Target, an EthD domain-containing protein from Burkholderiales: MFKIIYCIRKKAGLTREQFLSHWLGVHGPIVVENQAVLRIARYVQTAPLEHDFSARVERRGVLDPAYDGVAELYWADETDFRHAFADGEALRIQKILADDERNFVDHAGSARWISREIVAVPCAPTR

Starting design, a 63-residue minibinder: QSPLEYREEDLKIELFFLEQELYAVEELAKADAGPHARRIRELKARIQEVTEELARVEAALAQ

Computed backbone of the complex, before any changes:
Amino acid sequence: MFKIIYCIRKKAGLTREQFLSHWLGVHGPIVVENQAVLRIARYVQTAPLEHDFSARVERRGVLDPAYDGVAELYWADETDFRHAFADGEALRIQKILADDERNFVDHAGSARWISREIVAVPCAPTR
Amino acid sequence: QSPLEYREEDLKIELFFLEQELYAVEELAKADAGPHARRIRELKARIQEVTEELARVEAALAQ
């Protein structure tokens, strides 16, 4: 698997609710609709959960503000990743996605990197 | 895949990510121009280099 983790801070002037509404309701569907062209093997959007424990879990307080979401994008191998950023049709879609991010992402406050998963405790099998 | 086709992919990938970096650094420069001016010049110069090489590679592939 070839993977990108994308830790996202919302653009200034948006509430978290406005950020999540656009990211999950507009941006994410563009990725899903074009999954085959982009050769994405897996796509996960991780959103914060409003919870009584949130302040306790976050208490380290090093990052201010915290990230507003995490995207994980997977390709089967490097060949599919290269296709996603170099194929004419795939690249057109990537540029649409990048332009859409300007509506809701603080790019300078966000981070992304190429990564690999080290599965220390595997997921339990589905019954 | 030929070496020239592989180079074309490399240049397209690099160009896409350079343009995203330039956008982000230019946004930072709106608040404080001084610390970012050199990086913006470097990014623009590299984008020009990659664009010119990509054009040459694409012309060679069309022959």

The site is mostly helical, with the target's I4 and R112 contributed by strands, and the binder lays its first helix across it. At one end, binder residues Y6, E9 and D10 gather around the target's R82, and K12 reaches the target's A86. In the middle, the binder's I13, F16 and F17 meet the target's F85. Farther along, the binder's Q20, Y23 and L28 touch the target's R112, R102, H107 and A108.

All structures and binding outcomes here are computed, and none has been measured. Each trial is compared with the working design, the best one so far.

## Trial 1: D10W

The D10W variant is predicted to bind far less tightly than the working design. D10 forms a salt bridge with the target's R82, while the variant cannot be placed reliably on the target. Tryptophan removes the negative charge and adds a bulky ring, and either change could be responsible.

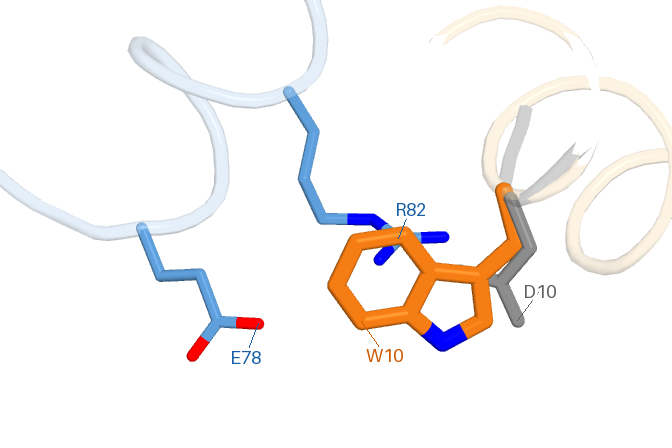
D10W, overlaid on the earlier pose near target E78 and R82, with the old side chain gray, the new one orange and target residues blue. These views use one predicted model apiece and draw its polar contacts as dashes; only those that persist from model to model count as bonds in the text.

## Trial 2: Y6L, E9Q, D10S, Y23K

This mutant should bind much less avidly. It gives up both salt bridges to the target's R82 and the hydroxyl of Y6, and it puts a positive lysine where Y23 lay against the target's R102 and H107. No dependable complex emerges, and the loss cannot be assigned to one substitution.

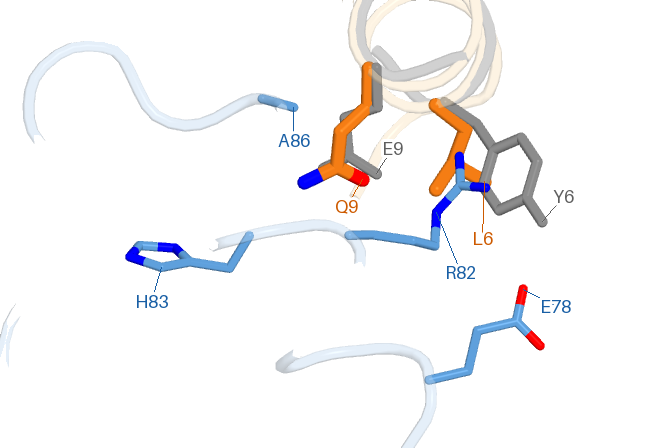
E9Q and Y6L, overlaid on the earlier pose near target E78, R82, H83 and A86.

## Trial 3: K12R

With K12R, predicted binding weakens. K12 rests against the target's A86 and hydrogen-bonds to its backbone. Arginine keeps the contact but loses the hydrogen bond, with nothing in exchange. The charge is unchanged, so the likely difference is the reach and shape of the side-chain tip.

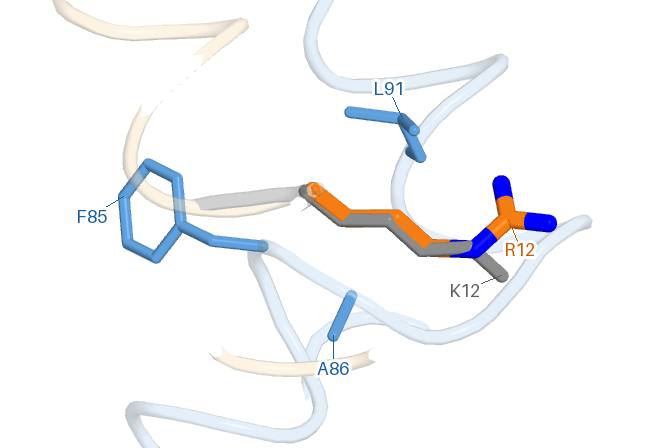
K12R beside target F85, A86 and L91.

## Trial 4: Y6E, Y23E, K30E, P35S

Per the model, these substitutions probably lower affinity sharply, and the binder's position becomes uncertain. Y6 and Y23 lie against the target's R82 and R102 respectively, while K30 and P35 have no lasting contact. Glutamate near arginine looks attractive, but it may be a poor replacement for a ring's broad surface. The four effects are not separated.

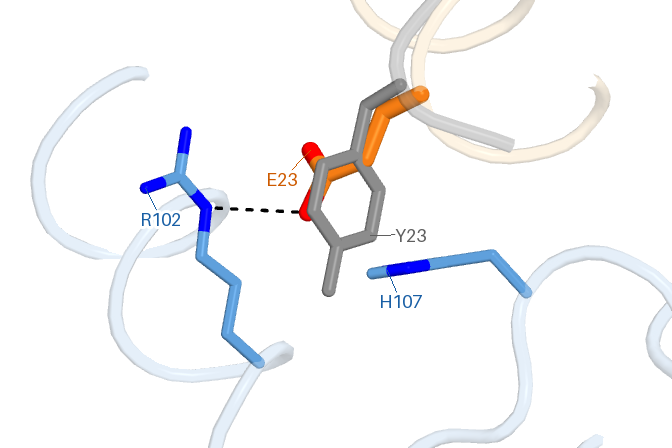
Y23E beside target R102 and H107.

## Trial 5: I13E

I13E is predicted to leave a much poorer binder, with no settled binding mode. I13 sits against the target's F85 and R82. A glutamate might in principle pair with the arginine, but it probably pays heavily for shedding water beside the phenyl ring.

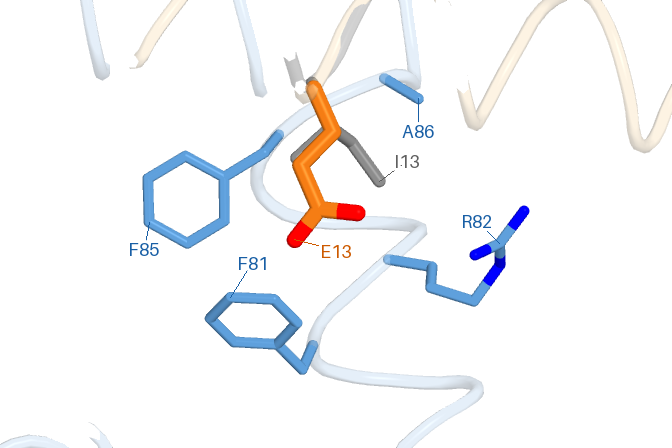
I13E, overlaid on the earlier pose near target F81, R82, F85 and A86.

## Trial 6: K12A, I13M, A29V, A45E

Modelled with the target, this variant seems far weaker. Alanine cannot make K12's hydrogen bond to the target's A86, and methionine replaces the branched I13 with a flexible chain beside the target's F85. A29 and A45 lie outside the interface. The changes at 12 and 13 are the natural suspects, but there is no reliable complex to check.

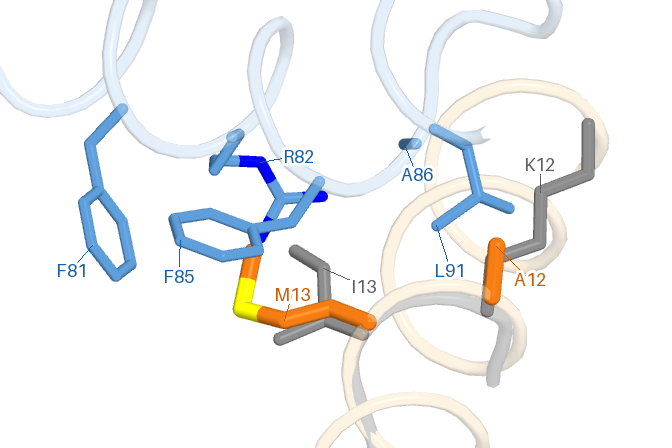
I13M and K12A beside target F81, R82, F85, A86 and L91.

## Trial 7: I13V

The I13V variant is expected to bind far less tightly. Valine is hydrophobic and branched like isoleucine and only one carbon smaller, yet the model no longer docks the binder with confidence. This suggests that hydrophobicity alone is insufficient, and that position 13 must fill the space against the target's R82 and F85.

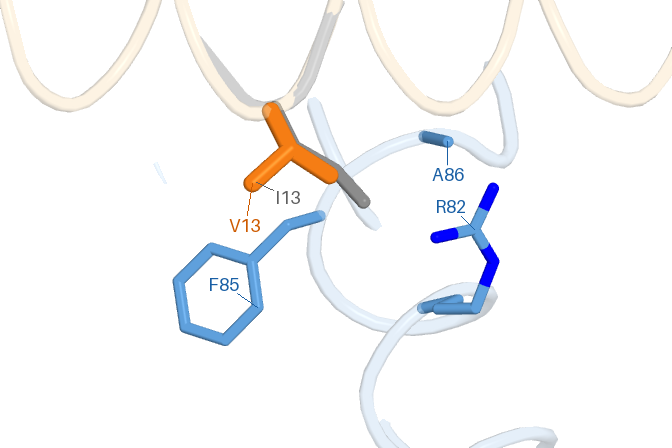
I13V, overlaid on the earlier pose near target R82, F85 and A86.

## Trial 8: Q20R

The Q20R mutant should bind much less avidly. The neutral amide of Q20 hydrogen-bonds to the target's R112. Arginine cannot accept such a bond, and it brings extra length and a like charge. Repulsion or crowding is plausible, though the variant's placement is too uncertain to tell.

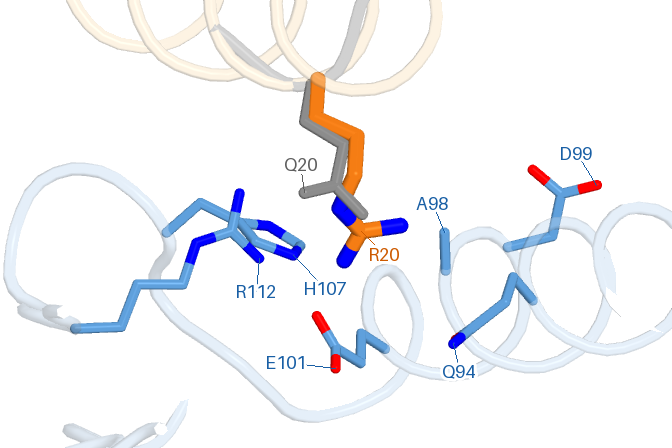
Q20R, overlaid on the earlier pose near target Q94, A98, D99, E101, H107 and R112.

## Trial 9: Y6Q

With Y6Q, predicted binding holds about steady, and the working design keeps its tyrosine. Y6 lies against the target's R82 and hydrogen-bonds to it through both backbone and side chain, whereas glutamine only grazes it. A residue rich in contacts can thus be replaceable, perhaps because the binder's E9 and D10 still hold the arginine.

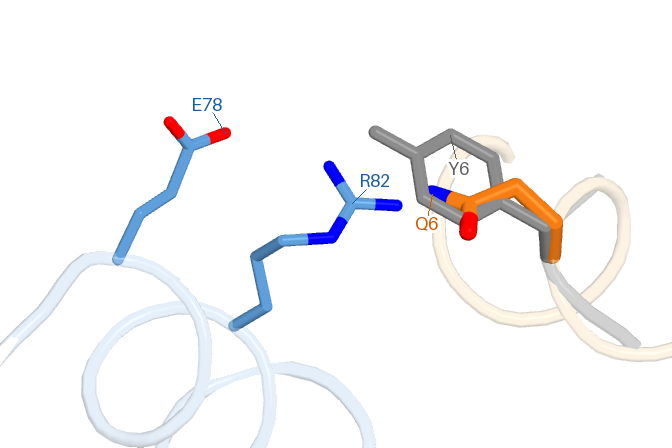
Y6Q beside target E78 and R82.

## Trial 10: Y6I, K12E, F16W, A24S

Per the model, this set probably lowers affinity greatly, leaving no trustworthy complex. K12E reverses the charge beside the target's A86 backbone. F16W enlarges a ring surrounded by the target's F85, L91, Q94, K95 and A98. Y6I and A24S alter the edges, at the target's R82 and H107. Any of these could contribute.

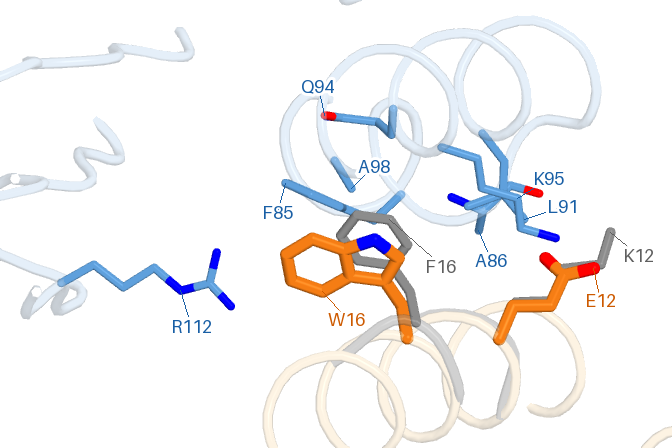
F16W and K12E, overlaid on the earlier pose near target F85, A86, L91, Q94, K95, A98 and R112.

## Trial 11: K12H

K12H is predicted to leave binding essentially unchanged, and lysine stays. Like arginine, histidine loses the hydrogen bond to the target's A86 backbone while still touching that residue. Unlike arginine, it also lies against the target's L91. The added packing may offset the lost bond.

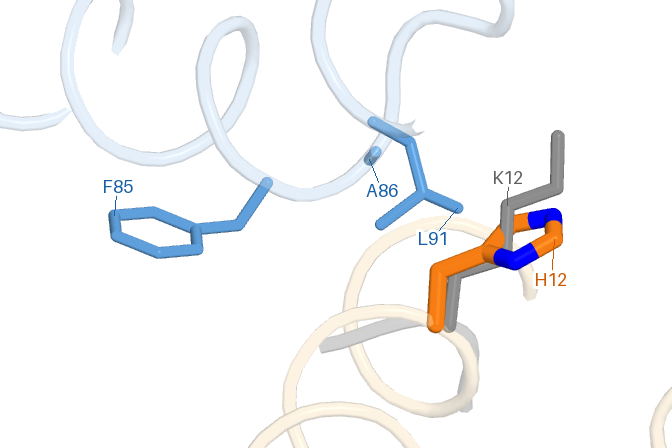
K12H beside target F85, A86 and L91.

## Trial 12: F16R

The modelled F16R variant appears far weaker and finds no convincing position on the target. F16 nestles among the target's F85, L91, Q94, K95 and A98. Arginine would put a positive charge into this largely nonpolar patch, next to a lysine, which probably explains the loss.

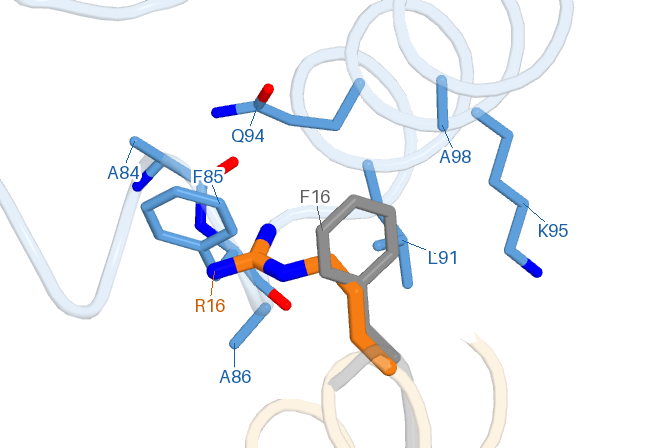
F16R, overlaid on the earlier pose near target A84, F85, A86, L91, Q94, K95 and A98.

## Trial 13: E9Q

The E9Q variant is predicted to bind more tightly, and it becomes the working design. Glutamine keeps the contact with the target's A86 but gives up the salt bridge to R82, so the contacts do not explain the gain. Possibly the binder's D10 already satisfies the arginine, and a second carboxylate costs more to desolvate than it returns. E9Q was also part of trial 2, where the other substitutions evidently masked any benefit.

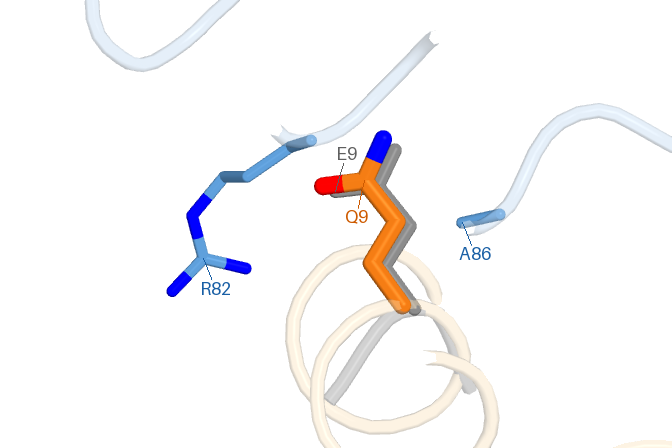
E9Q beside target R82 and A86.

## Trial 14: E8Q, L11N, A24P, A45E

This mutant should bind more avidly, and all four substitutions join E9Q in the working design. Only position 24 touches the target, lying against H107 as either alanine or proline. Elsewhere, the binder's Q9 gains a hydrogen bond to the target's R82, and the Y6 backbone regains one that was absent in the E9Q design.

Proline usually disturbs a helix, so a small adjustment of helix 1 may seat it better. The changes at 8, 11 and 45 could also act indirectly, and none can be credited alone.

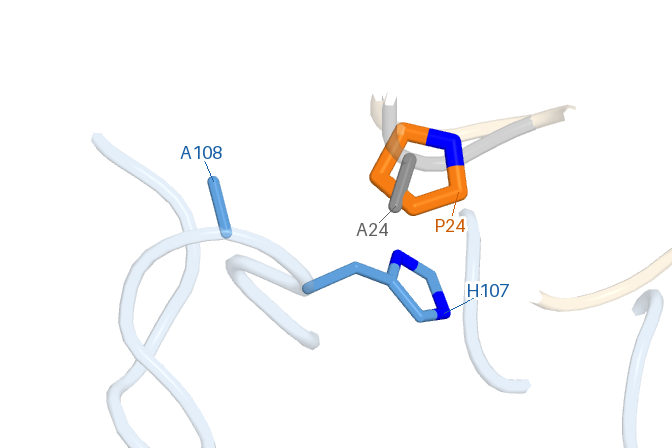
A24P beside target H107 and A108.

## Trial 15: Y6F, I13P, Y23F, L28V

With these substitutions, predicted binding weakens drastically and the docking becomes unreliable. Both tyrosines lose their hydroxyls, and L28 shortens beside the target's A108. Proline replaces I13 against the target's R82 and F85 and removes a backbone hydrogen-bond donor from the helix. Earlier results make I13P the leading suspect, though it is not isolated.

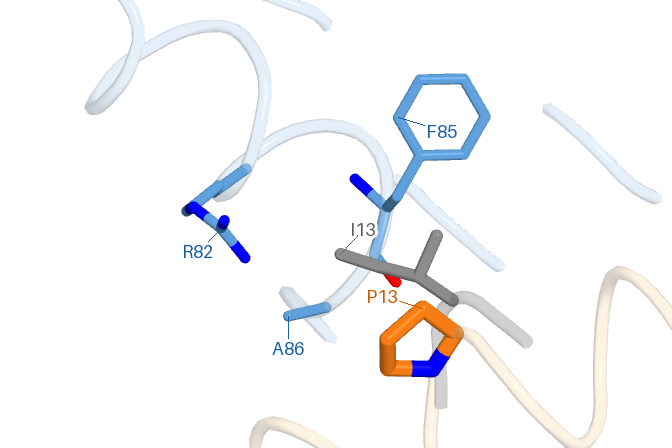
I13P beside target R82, F85 and A86.

## Trial 16: Y6E, K12F, F16E, Y23R

Per the model, this combination probably reduces affinity severely, with no clear bound arrangement. F16E puts a carboxylate in the nonpolar patch at the target's F85 and L91, and Y23R sets a positive charge beside the target's R102. Y6E and K12F remove hydrogen-bonding groups that served the target's R82 and A86. These possible costs cannot be disentangled.

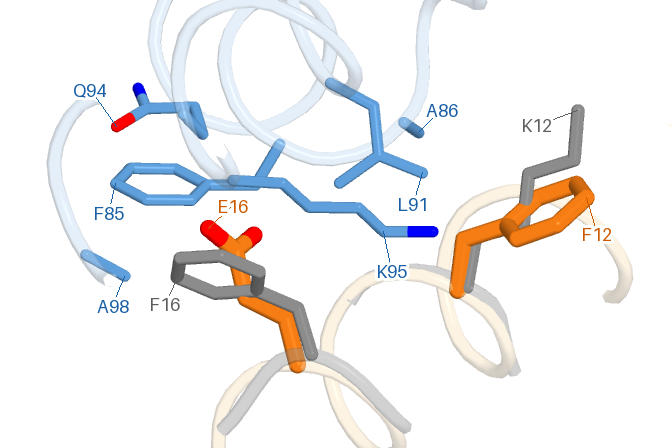
F16E and K12F, overlaid on the earlier pose near target F85, A86, L91, Q94, K95 and A98.

## Trial 17: Y6F, K12R, I13Y, F16M

This set is predicted to leave a far poorer binder, which the model cannot position securely. Y6F drops a hydroxyl beside the target's R82, and K12R was already unfavorable alone. I13Y and F16M reshape two neighbors of the target's F85, one growing and the other losing its ring. Both remain largely nonpolar, so poor fit is a plausible contributor.

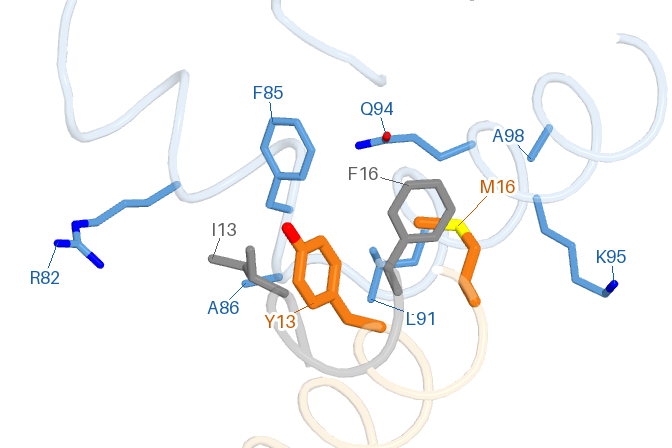
F16M and I13Y beside target R82, F85, A86, L91, Q94, K95 and A98.

## Trial 18: F17E

In the model, F17E looks like a much weaker binder, without a well-defined complex. F17 lies against the target's F85 and R112. As at position 13, a nearby arginine does not make glutamate a suitable replacement. The position probably needs nonpolar surface to cover F85.

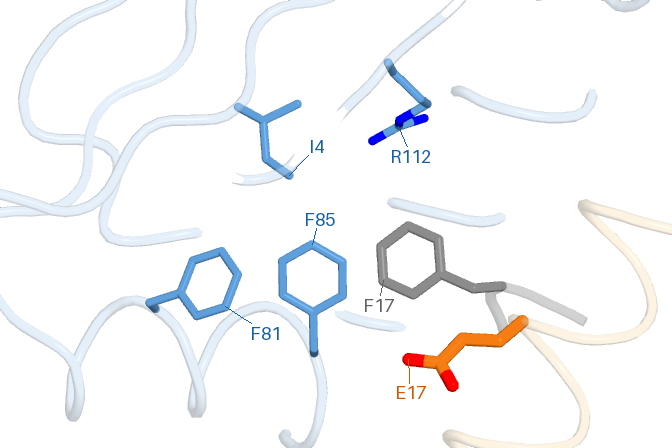
F17E beside target I4, F81, F85 and R112.

## Trial 19: Y6F, Q9M, D10S, F16W

This variant is predicted to bind far less tightly, although it still yields a readable interface. At the target's R82, F6 keeps the backbone hydrogen bond but loses the side-chain one, M9 touches without hydrogen-bonding, and S10 trades the salt bridge for a hydrogen bond. W16 meets the same target residues as F16.

Elsewhere, the binder's I13 and F17 gain contacts with the target's A86 and F81 respectively, while K12 loses its bond to A86. The added packing apparently fails to repay the polar losses, though the larger tryptophan may also carry a cost.

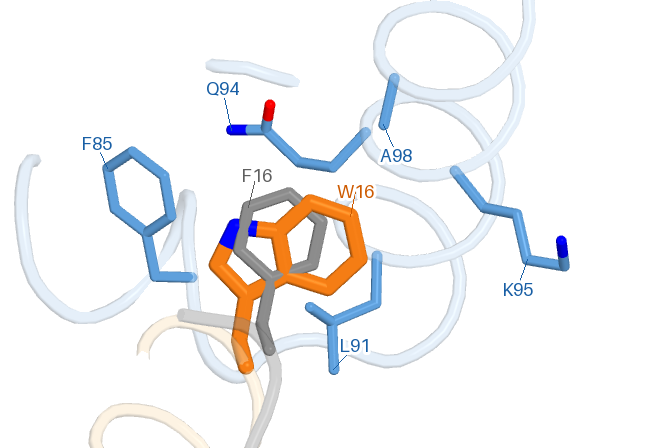
F16W beside target F85, L91, Q94, K95 and A98.

## The final design

The best design is that of trial 14, carrying E8Q, E9Q, L11N, A24P and A45E: QSPLEYRQQDNKIELFFLEQELYPVEELAKADAGPHARRIRELKERIQEVTEELARVEAALAQ

It is predicted to bind far better than the starting design, with a confidently modelled interface. Most original contacts persist, though Q9 now hydrogen-bonds to the target's R82, and Q20 rests against the target's A98 instead of bonding to R112.

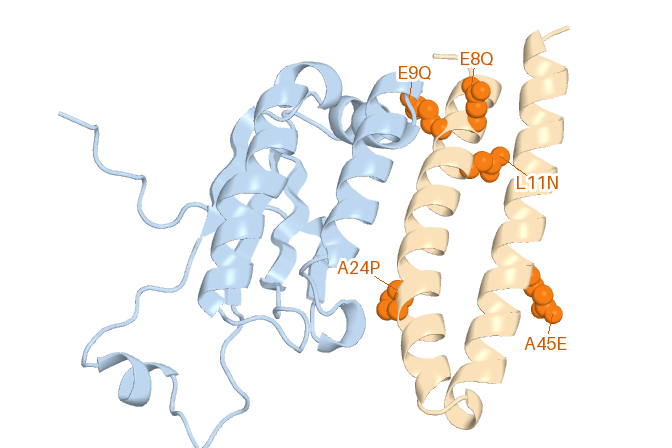
The whole final complex, with the target pale blue, the binder pale orange and the side chains that differ from the start as orange spheres.

## What this target wants

The predictions favor a helix with a well-fitted hydrophobic center around the target's F85: isoleucine at binder position 13 and phenylalanine at 16 and 17. Charged replacements are strongly disfavored at each, and at 13 so is the slightly smaller valine.

At the target's R82, they favor aspartate at binder position 10 and neutral glutamine at 9 over a pair of acids. Position 6 is more forgiving, accepting glutamine in the starting design. Position 12 suits lysine, which bonds to the target's A86 backbone, or histidine, which reaches L91, better than arginine.

At the far end, the favored design has Q20, Y23, P24 and L28 against the target's A98, R102, H107 and A108, though the last three binder positions were only changed in groups. The modelled results argue against tryptophan at 10, arginine at 20, and trading a hydrophobic contact for an acid merely because a target arginine is near.